The starting design is a 93-residue minibinder that lays a four-stranded sheet against a patch of helices and loops on its target, a protein-L-isoaspartate O-methyltransferase from Hyphomicrobiales.

Target sequence: MDDFTSLRRNMVDCQLRTYDITDRAALAAADSVPREAFVPETLSHLAYLDQSIALPGTGRALMTPMVAVRMIQELDPQPGEDVLEYAGGSGYGAALMDHMGAKAVLWEPDAAARALAEAALGRAGAGGVTVTAAQPAPANFDAILVSGSCEIAPETLFPLLRPEGRLIVVEGVGRAARVKLYLKSSDVVSGRPVFDAAAPVVAEFRRPAAFVF

Starting design: MSEEERIEYVARRHKELLERALEEVNEEGELGDIDVEFKSAVEYEGSRYYAFRVRTRDGVYVFVFRVDEDGNVYYSFSHREYEEKIKKFLRSL

The two are predicted to dock like this:
């Protein structure tokens, strides 16, 4: 067994299972999807620390393994569902949901991040994940994962949800940050906090600057 | 001294500190025989990270020394049970 397989197994057994992650499909995905493939090779030995990893040149970062997998558990993607990862960088979240049997799309507006994602998804055996630069059609997804923190609610993503669809996102920064699960019901989208966690900020949902120079 | 030589020197010094810290926290032999191997050094967001594989009786883990631009040293260890014990020991030096 190579070092990465052992590190991944220990991540599942010692980080994920001990932090209220009990969903067998999510844990199996975390054990199978090679997280080291989703970071630059020079950072591969950092992949299994409980840390976020910036993807140089992209403006994106991977969330910690614990936050990513627990968000996916709470999102609860089911086999055959259409799922979207927004701003997922190299596509680790999409690969996890693909492994769980969902029809995964990575919508990544950043061109450099998309290039990393194409390579990573190929190396990880998740080549069935669709990678797109363009905004998907409305009402096309049962579930949406936003892979980072939003300083403002990600309301522009809500129209992409089917009726009864759900979206999970980190809202806020620092110690005030909370993961929220939004549910679309009768054309109304409402969110509730599900656990406390922080994540790197998604630039598209950053609070606008007060001044322009 | 070349950049590669500097990295190798710093990595060796950190390996020695990590081995000492692991030996100290393994007082009851819970971790068994411990093997530490330097794996890589990488520049990343203004810091240099020195990554070490730590093999114990119960598994394989990664330990990282991060040195920032000001020379401050920070530690991360994927062995969650022992992370705070190691950090406490290293900070006491």
């Amino acid at each position: 067994m190579d070092d990465f397989t052992s590190l991944r197994r220990n991540m599942v057994d010692c980080q994920l299972r001990t932090y209220d992650i009990t969903d067998r499909a999510a844990l199996a995905a975390a054990d199978s999807v090679p997280r080291e493939a989703f970071v630059p090779e020079t950072l591969s030995h950092l992949a299994y620390l409980d840390q976020s990893i910036a993807l140089p040149g992209t403006g994106r970062a991977l969330m910690t393994p614990m936050v990513a997998v627990r968000m996916i558990q709470e999102l609860d993607p089911q086999p055959g569902e259409d799922v979207l990862e927004y701003a997922g960088g190299s596509g680790y979240g999409a690969a996890l949901m693909d492994h769980m049997g969902a029809k995964a799309v990575l919508w990544e507006p950043d061109a450099a991040a998309r290039a990393l994602a194409e390579a990573a998804l190929g190396r990880a055996g998740a080549g069935g994940v669709t990678v797109t630069a363009a905004q998907p059609a409305p009402a096309n997804f049962d579930a949406i994962l936003v892979s980072g923190s939003c300083e403002i609610a990600p309301e522009t993503l809500f129209p992409l949800l089917r009726p009864e669809g759900r979206l999970i996102v980190v809202e806020g920064v620092g110690r005030a940050a909370r993961v929220k699960l939004y549910l679309k019901s009768s054309d109304v989208v409402s969110g509730r906090p599900v656990f406390d966690a922080a994540a790197p900020v998604v630039a598209e949902f950053r609070r606008p600057a007060a001044f322009v120079f | 001294m070349s950049e590669e030589e500097r990295i190798e020197y710093v990595a060796r010094r950190h390996k020695e500190l990590l081995e000492r810290a692991l030996e100290e926290v393994n007082e009851e032999g819970e971790l068994g025989d411990i093997d530490v191997e330097f794996k890589s050094a990488v520049e990343y967001e203004g810091s240099r990270y020195y990554a070490f594989r730590v093999r114990t009786r119960d598994g394989v883990y990664v330990f990282v020394f991060r040195v920032d631009e000001d020379g401050n040293v920070y530690y991360s260890f994927s062995h969650r049970e022992y992370e705070e014990k190691i950090k406490k020991f290293l900070r006491s030096l």

In the middle of the interface, the binder's V42, Y44, Y49, V62 and V64 cover a hydrophobic surface that includes the target's L7, L43, L46 and L49. Around it, the binder's K39 and R55 form salt bridges with target D3, and its R80 reaches target Q15. None of these binders has been made or assayed, so every structure and binding effect is a computed prediction. Mutations are always in the binder, and each mutant is compared with the parent, the best design up to that point.

Binder Y61 lies against target N10 and R80 against target Q15, while S78 grazes target Q15, Y48 and L49. Which way do Y61E, S78N and R80Y together shift affinity?

Prediction: Downward; affinity likely drops, and the parent stays. The mutant cannot be placed reliably on the target, so its contacts are unknown and no single mutation can be blamed.

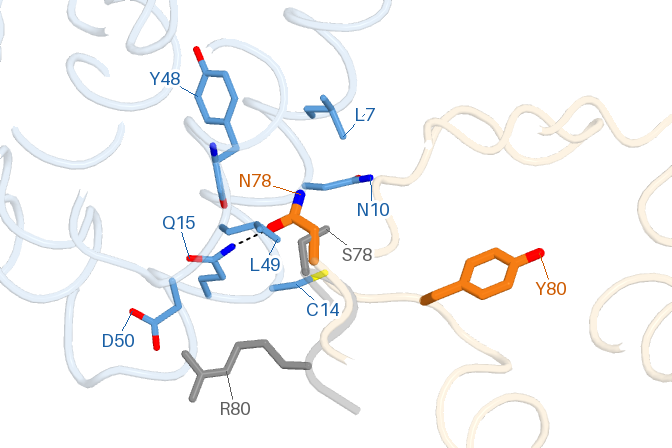
S78N and R80Y near target C14, Q15, Y48 and L49, with old side chains gray, new ones orange and target residues blue. In every panel, a dashed line is a polar contact in that particular model; the text follows the consensus of the predictions, so the two can differ.

Binder V42 rests on target T42 and L43, R55 pairs with target D3, and R80 meets target Q15. Does the V42A, R55K, R80N mutant bind more or less avidly than the parent?

Prediction: About equally, so it is not kept. A42 hardly reaches its neighbours and K55 loses the salt bridge, while N80 hydrogen-bonds to the backbone of target C14. Either the lost contacts matter little or the new bond offsets them.

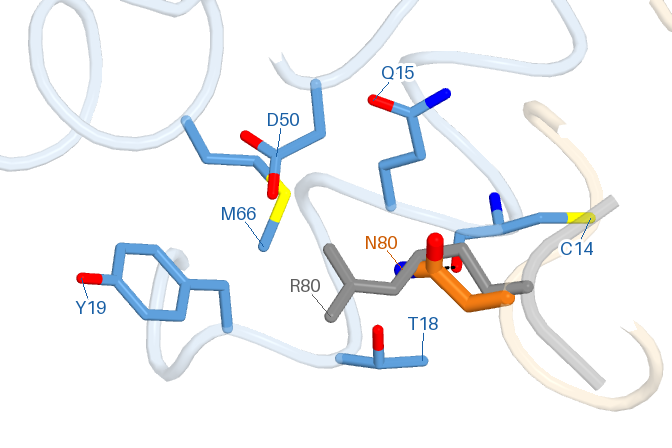
R80N with target C14, Q15, T18 and D50.

Binder V62 touches target L7 and L49, S76 touches target L49, and K88, in the second helix, has no lasting contact. In which direction do V62M, S76D and K88R push binding?

Prediction: Upward, and this mutant becomes the parent. M62 spans target L7 and H45, D76 stays against target L49, and R88 remains out of contact. Binder S40 also gains a hydrogen bond to target H45. The long, flexible methionine may fill the space better than valine, though the three mutations share the credit.

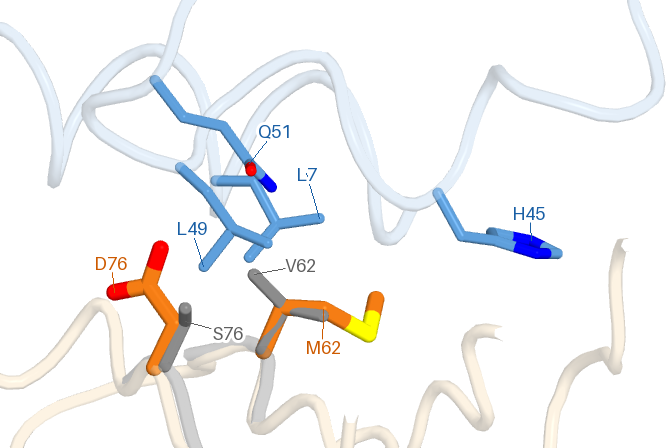
V62M and S76D with target L7, H45, L49 and Q51.

Binder R80 sits in the second helix, against target Q15. How does R80E alone shift affinity?

Prediction: Sharply downward; the mutant is discarded. E80 lies against target C14 instead. Binder Y44 gains contacts with target S52 and I53, while V42 loses target T42. Reversing the charge near the target's acidic D50 may be the problem, which would fit the earlier tolerance of a neutral asparagine.

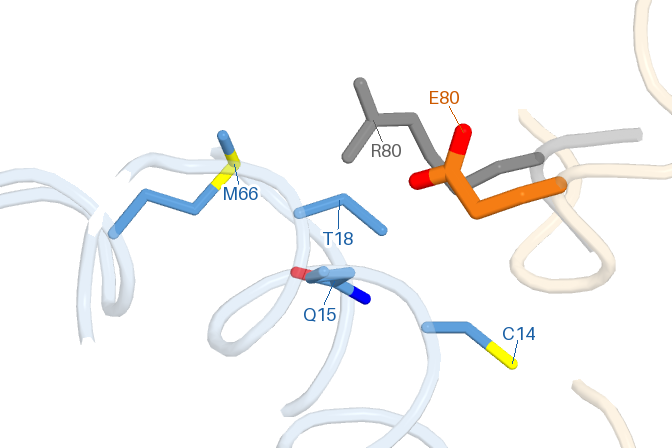
R80E with target C14, Q15, T18 and M66.

Binder V60, on the third strand, touches target S6 and L7, and its backbone hydrogen-bonds to target N10. Is the V60L mutant a more or less avid binder?

Prediction: About as avid as the parent, which stays. L60 keeps all these contacts and also reaches target D3. An extra hydrocarbon contact with a charged residue probably offers little.

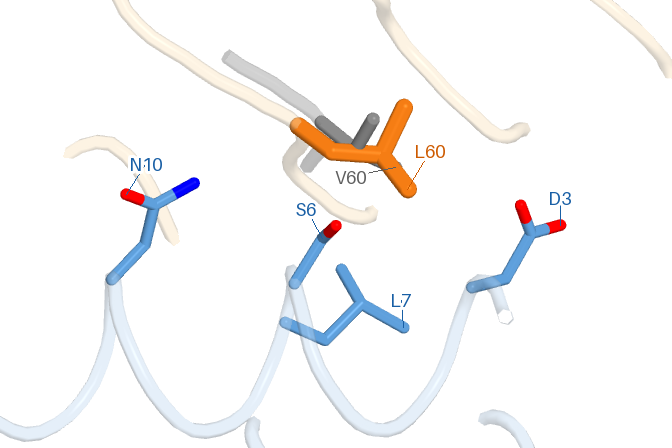
V60L with target D3, S6, L7 and N10.

Binder Y49 leans on target L46, V60 sits by target S6, L7 and N10, and the terminal L93 has no regular partner. Which way do Y49Q, V60S and L93A push binding?

Prediction: Downward, and they are dropped. Q49 only skims target L46 and Q51, S60 retains just a backbone hydrogen bond, now to target S6, and A93 stays clear. Binder V42 and V64 also lose hydrophobic contacts, despite small gains at Y44 and M62. Two polar replacements probably leave the target's leucines less well covered.

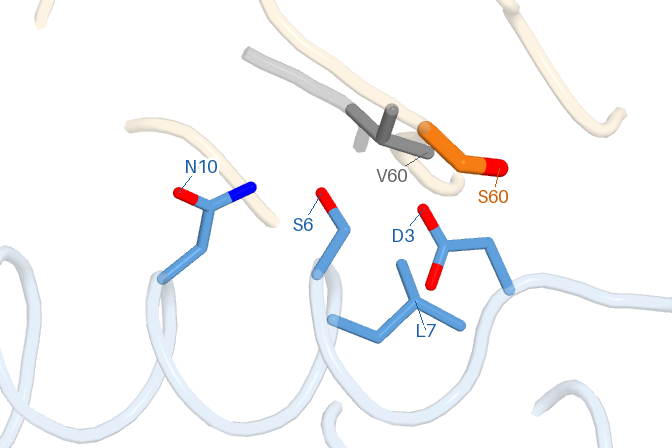
V60S with target D3, S6, L7 and N10.

Binder S40 hydrogen-bonds to target H45, M62 spans target L7 and H45, and R80 meets target Q15. What shift in affinity follows from S40D, M62H and R80A?

Prediction: A steep fall, so the parent stands. No dependable bound arrangement emerges. Changing two partners of target H45 at once may be disruptive, but the effect cannot be separated from that of R80A.

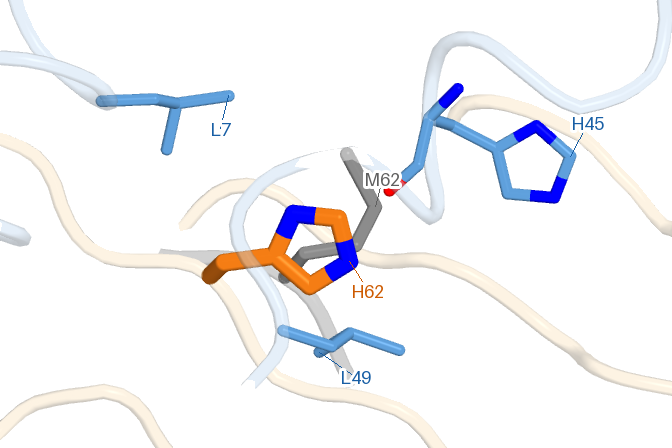
M62H with target L7, H45 and L49.

Binder R55 pairs with target D3, D76 touches target L49, and L93 is away from the interface. Does the R55K, D76S, L93M mutant bind more or less avidly?

Prediction: About equally; it is not adopted. K55 again loses the salt bridge, S76 still touches target L49, and M93 finds no partner. Binder R80 gains a salt bridge to target D50. Restoring serine at 76 at no net cost hints that aspartate was not the main source of the earlier gain.

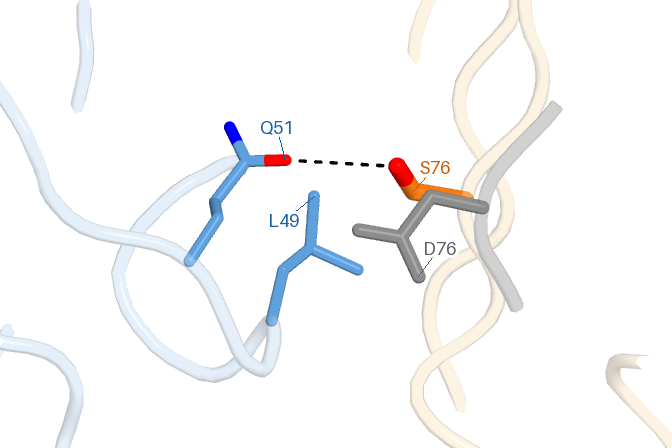
D76S with target L49 and Q51.

Binder F77, on the fourth strand, only brushes target L49. In which direction does F77E push binding?

Prediction: Far downward, and the mutant is set aside. Its position on the target becomes uncertain. So slight a contact does not explain the loss; the phenylalanine may instead support the binder's own fold, a job that a charged glutamate would do poorly.

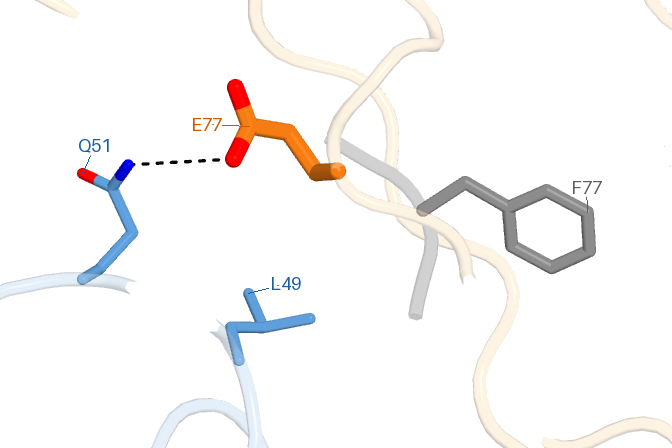
F77E with target L49 and Q51.

Binder Y49 rests on target L46, G59 just reaches target N10, and M62 lies across target L7 and H45. Where do Y49K, G59A and M62L move affinity?

Prediction: Strongly downward, leaving the parent in place. No trustworthy complex forms in the model. A charge beside target L46, a methyl where glycine may allow a tight turn, and a branched side chain at 62 are all possible causes.

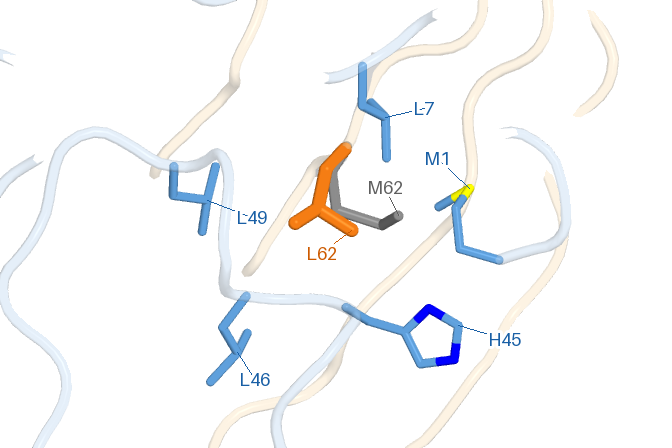
M62L with target L7, H45, L46 and L49.

Binder S78, in a loop, lightly touches target Q15, Y48 and L49. Does the S78A mutant bind more or less avidly?

Prediction: Much less avidly, so serine stays. A78 keeps those faint contacts and adds one with target C14, which does not account for the drop. The small hydroxyl may help hold the loop in shape.

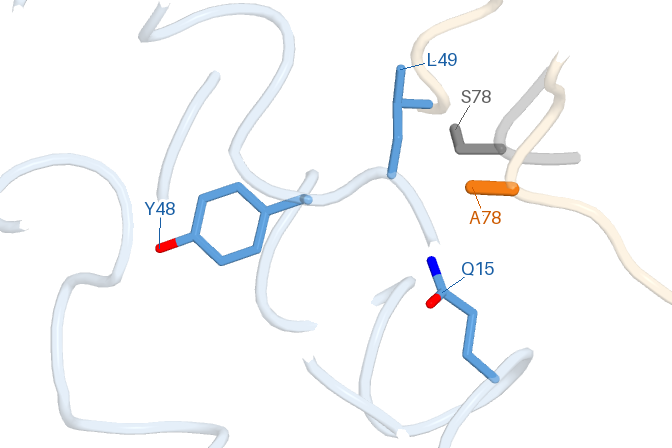
S78A with target Q15, Y48 and L49.

Binder Y49, on the second strand, lies against target L46. Which way does Y49H push binding?

Prediction: Strongly upward, and this mutant is the new parent. H49 keeps the contact with target L46, and binder R80 gains a salt bridge to target D50. That bridge has appeared before without a net gain, so the contacts explain little. A compact ring may fit better than tyrosine while giving the leucine a flat face that glutamine and lysine lack.

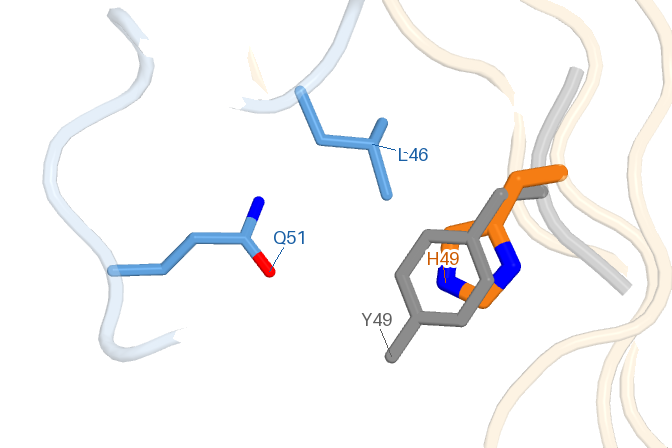
Y49H with target L46 and Q51.

Binder K39 touches target H45, and F77 grazes target L49. Binder Y44 covers target L43, L46 and A54 and hydrogen-bonds to the A54 backbone. How do K39R, Y44W and F77Y shift affinity?

Prediction: Sharply downward; none is kept. All three new residues retain the old contacts, and W44 adds target I53. Elsewhere, binder V60 and D76 lose hydrogen bonds to target N10 and Q51, and R80 leaves target Q15. The bulkier side chains may nudge the whole sheet out of position.

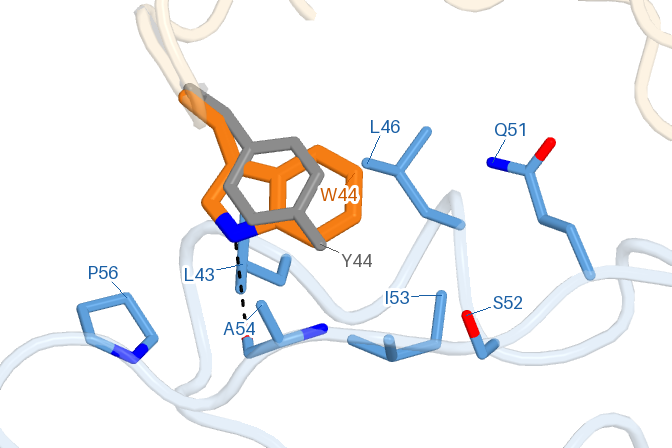
Y44W with target L43, L46, I53 and A54.

Binder E8, in the first helix, has no lasting contact, R53 forms a salt bridge with target D3, and Y61 touches target N10. Is the E8R, R53L, Y61H mutant more or less avid?

Prediction: About equally avid, and the parent is retained. R8 stays out of contact, L53 trades the salt bridge for contact with target D3 and L7, and H61 hydrogen-bonds to target N10. Binder D76 loses its bond to target Q51. The gains and losses may roughly cancel.

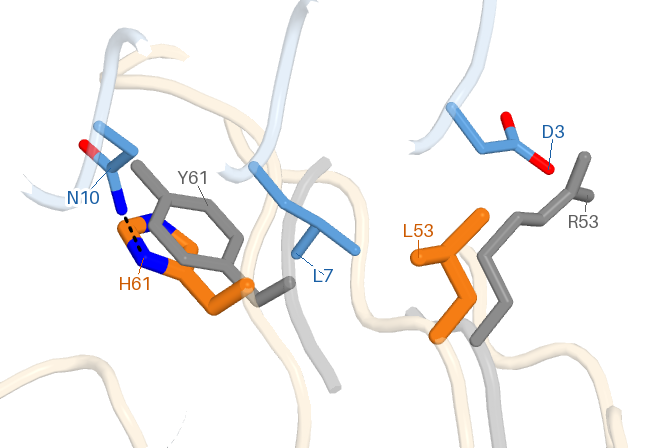
R53L and Y61H with target D3, L7 and N10.

Binder M62 reaches from the third strand to target L7 and H45. In which direction does M62G push binding?

Prediction: Far downward, so methionine stays. G62 scarcely meets target L7 and L49. Binder A51 and R53 pick up target H45 and L7, but S40 and D76 lose their hydrogen bonds and V42 loses target T42. Removing the side chain probably leaves a central gap, and glycine may also loosen the strand.

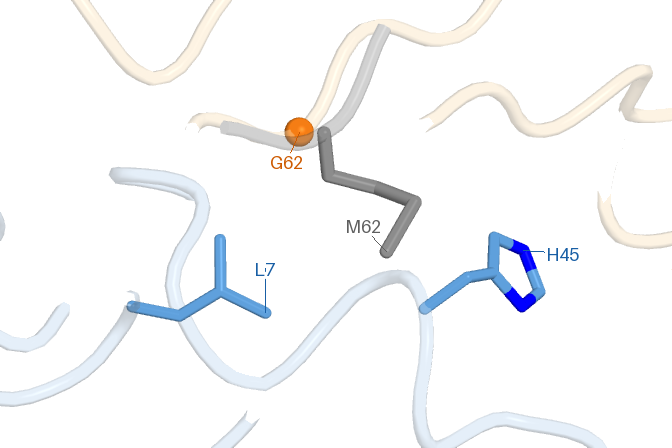
M62G with target L7 and H45.

Binder V60 touches target S6, L7 and N10, Y61 touches target N10, and E81 has no regular partner. Which way do V60L, Y61H and E81K shift affinity?

Prediction: Downward; the parent remains. L60 again adds target D3, H61 touches target N10 without a hydrogen bond, and K81 makes no contact. Binder M62 gains target L49, while R55 loses its salt bridge. V60L and Y61H have each appeared in a neutral mutant, so either their pairing or E81K may be responsible.

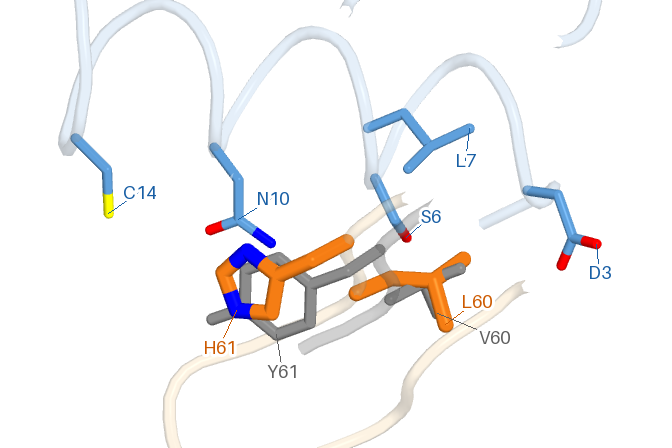
V60L and Y61H with target D3, S6, L7 and N10.

Binder E45 skims target A54, M62 spans target L7 and H45, and S78 grazes target L7, Q15, Y48 and L49. Does the E45Y, M62W, S78N mutant bind more or less avidly?

Prediction: Much less avidly, and it is dropped. Y45 and W62 keep the same partners, and N78 presses on target L49. Binder K39, V42 and V60 lose contacts while A51, H79 and R80 gain others. The large tryptophan may force this rearrangement, but every change at 78 has also come with a predicted loss.

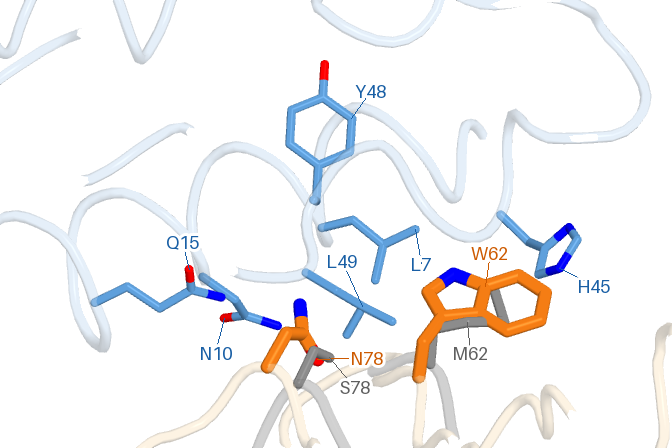
M62W and S78N with target L7, Q15, H45, Y48 and L49.

Binder I86, in the second helix, makes no lasting contact with the target. In which direction does I86L push binding?

Prediction: Nowhere; it stays about put, and so does the parent. L86 is also out of contact. Binder R80 exchanges its salt bridge to target D50 for contact with target C14, suggesting that this bridge is not essential.

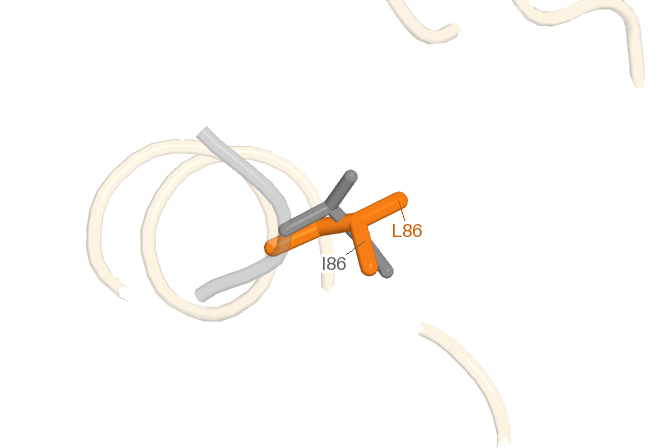
I86L, with no target residue close enough to be drawn.

The best design overall carries V62M, S76D, K88R and Y49H. It is predicted to bind far better than the starting design, with a confidently modelled interface.

Final design: MSEEERIEYVARRHKELLERALEEVNEEGELGDIDVEFKSAVEYEGSRHYAFRVRTRDGVYMFVFRVDEDGNVYYDFSHREYEEKIKRFLRSL

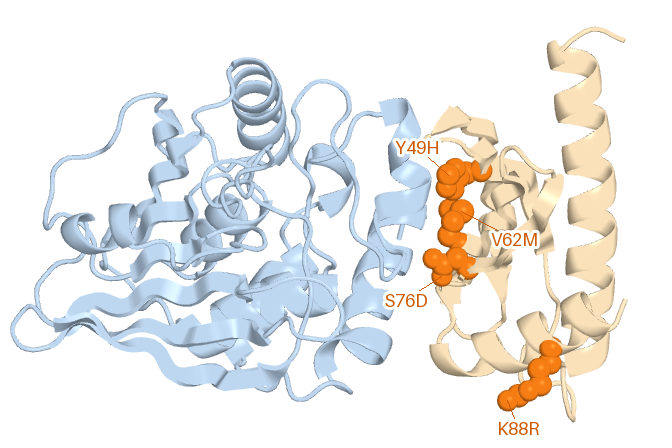
The final complex, with the target pale blue, the binder pale orange and side chains that differ from the start as orange spheres.

What does this target want from a binder? The predictions favor a sheet that covers its L7, L43, L46 and L49 with closely fitted side chains. On the binder, that means a compact histidine ring at 49, the clearest single gain, and a flexible methionine at 62, supported by V42, Y44 and V64. Position 60 takes valine or leucine, with its backbone bonded to target N10.

At the rim, the favored design has binder S40 hydrogen-bonding to target H45, D76 to target Q51, R53 and R55 pairing with target D3, and R80 meeting target Q15 and D50. These polar contacts look more negotiable, since several can be lost with little predicted change. Binder F77 and S78 are worth keeping despite their faint contacts.

The predictions argue against glutamate at binder positions 77 or 80, alanine at 78 and glycine at 62. Tryptophan at 44 or 62, serine at 60, and glutamine or lysine at 49 also look unfavorable, though they appear only alongside other mutations.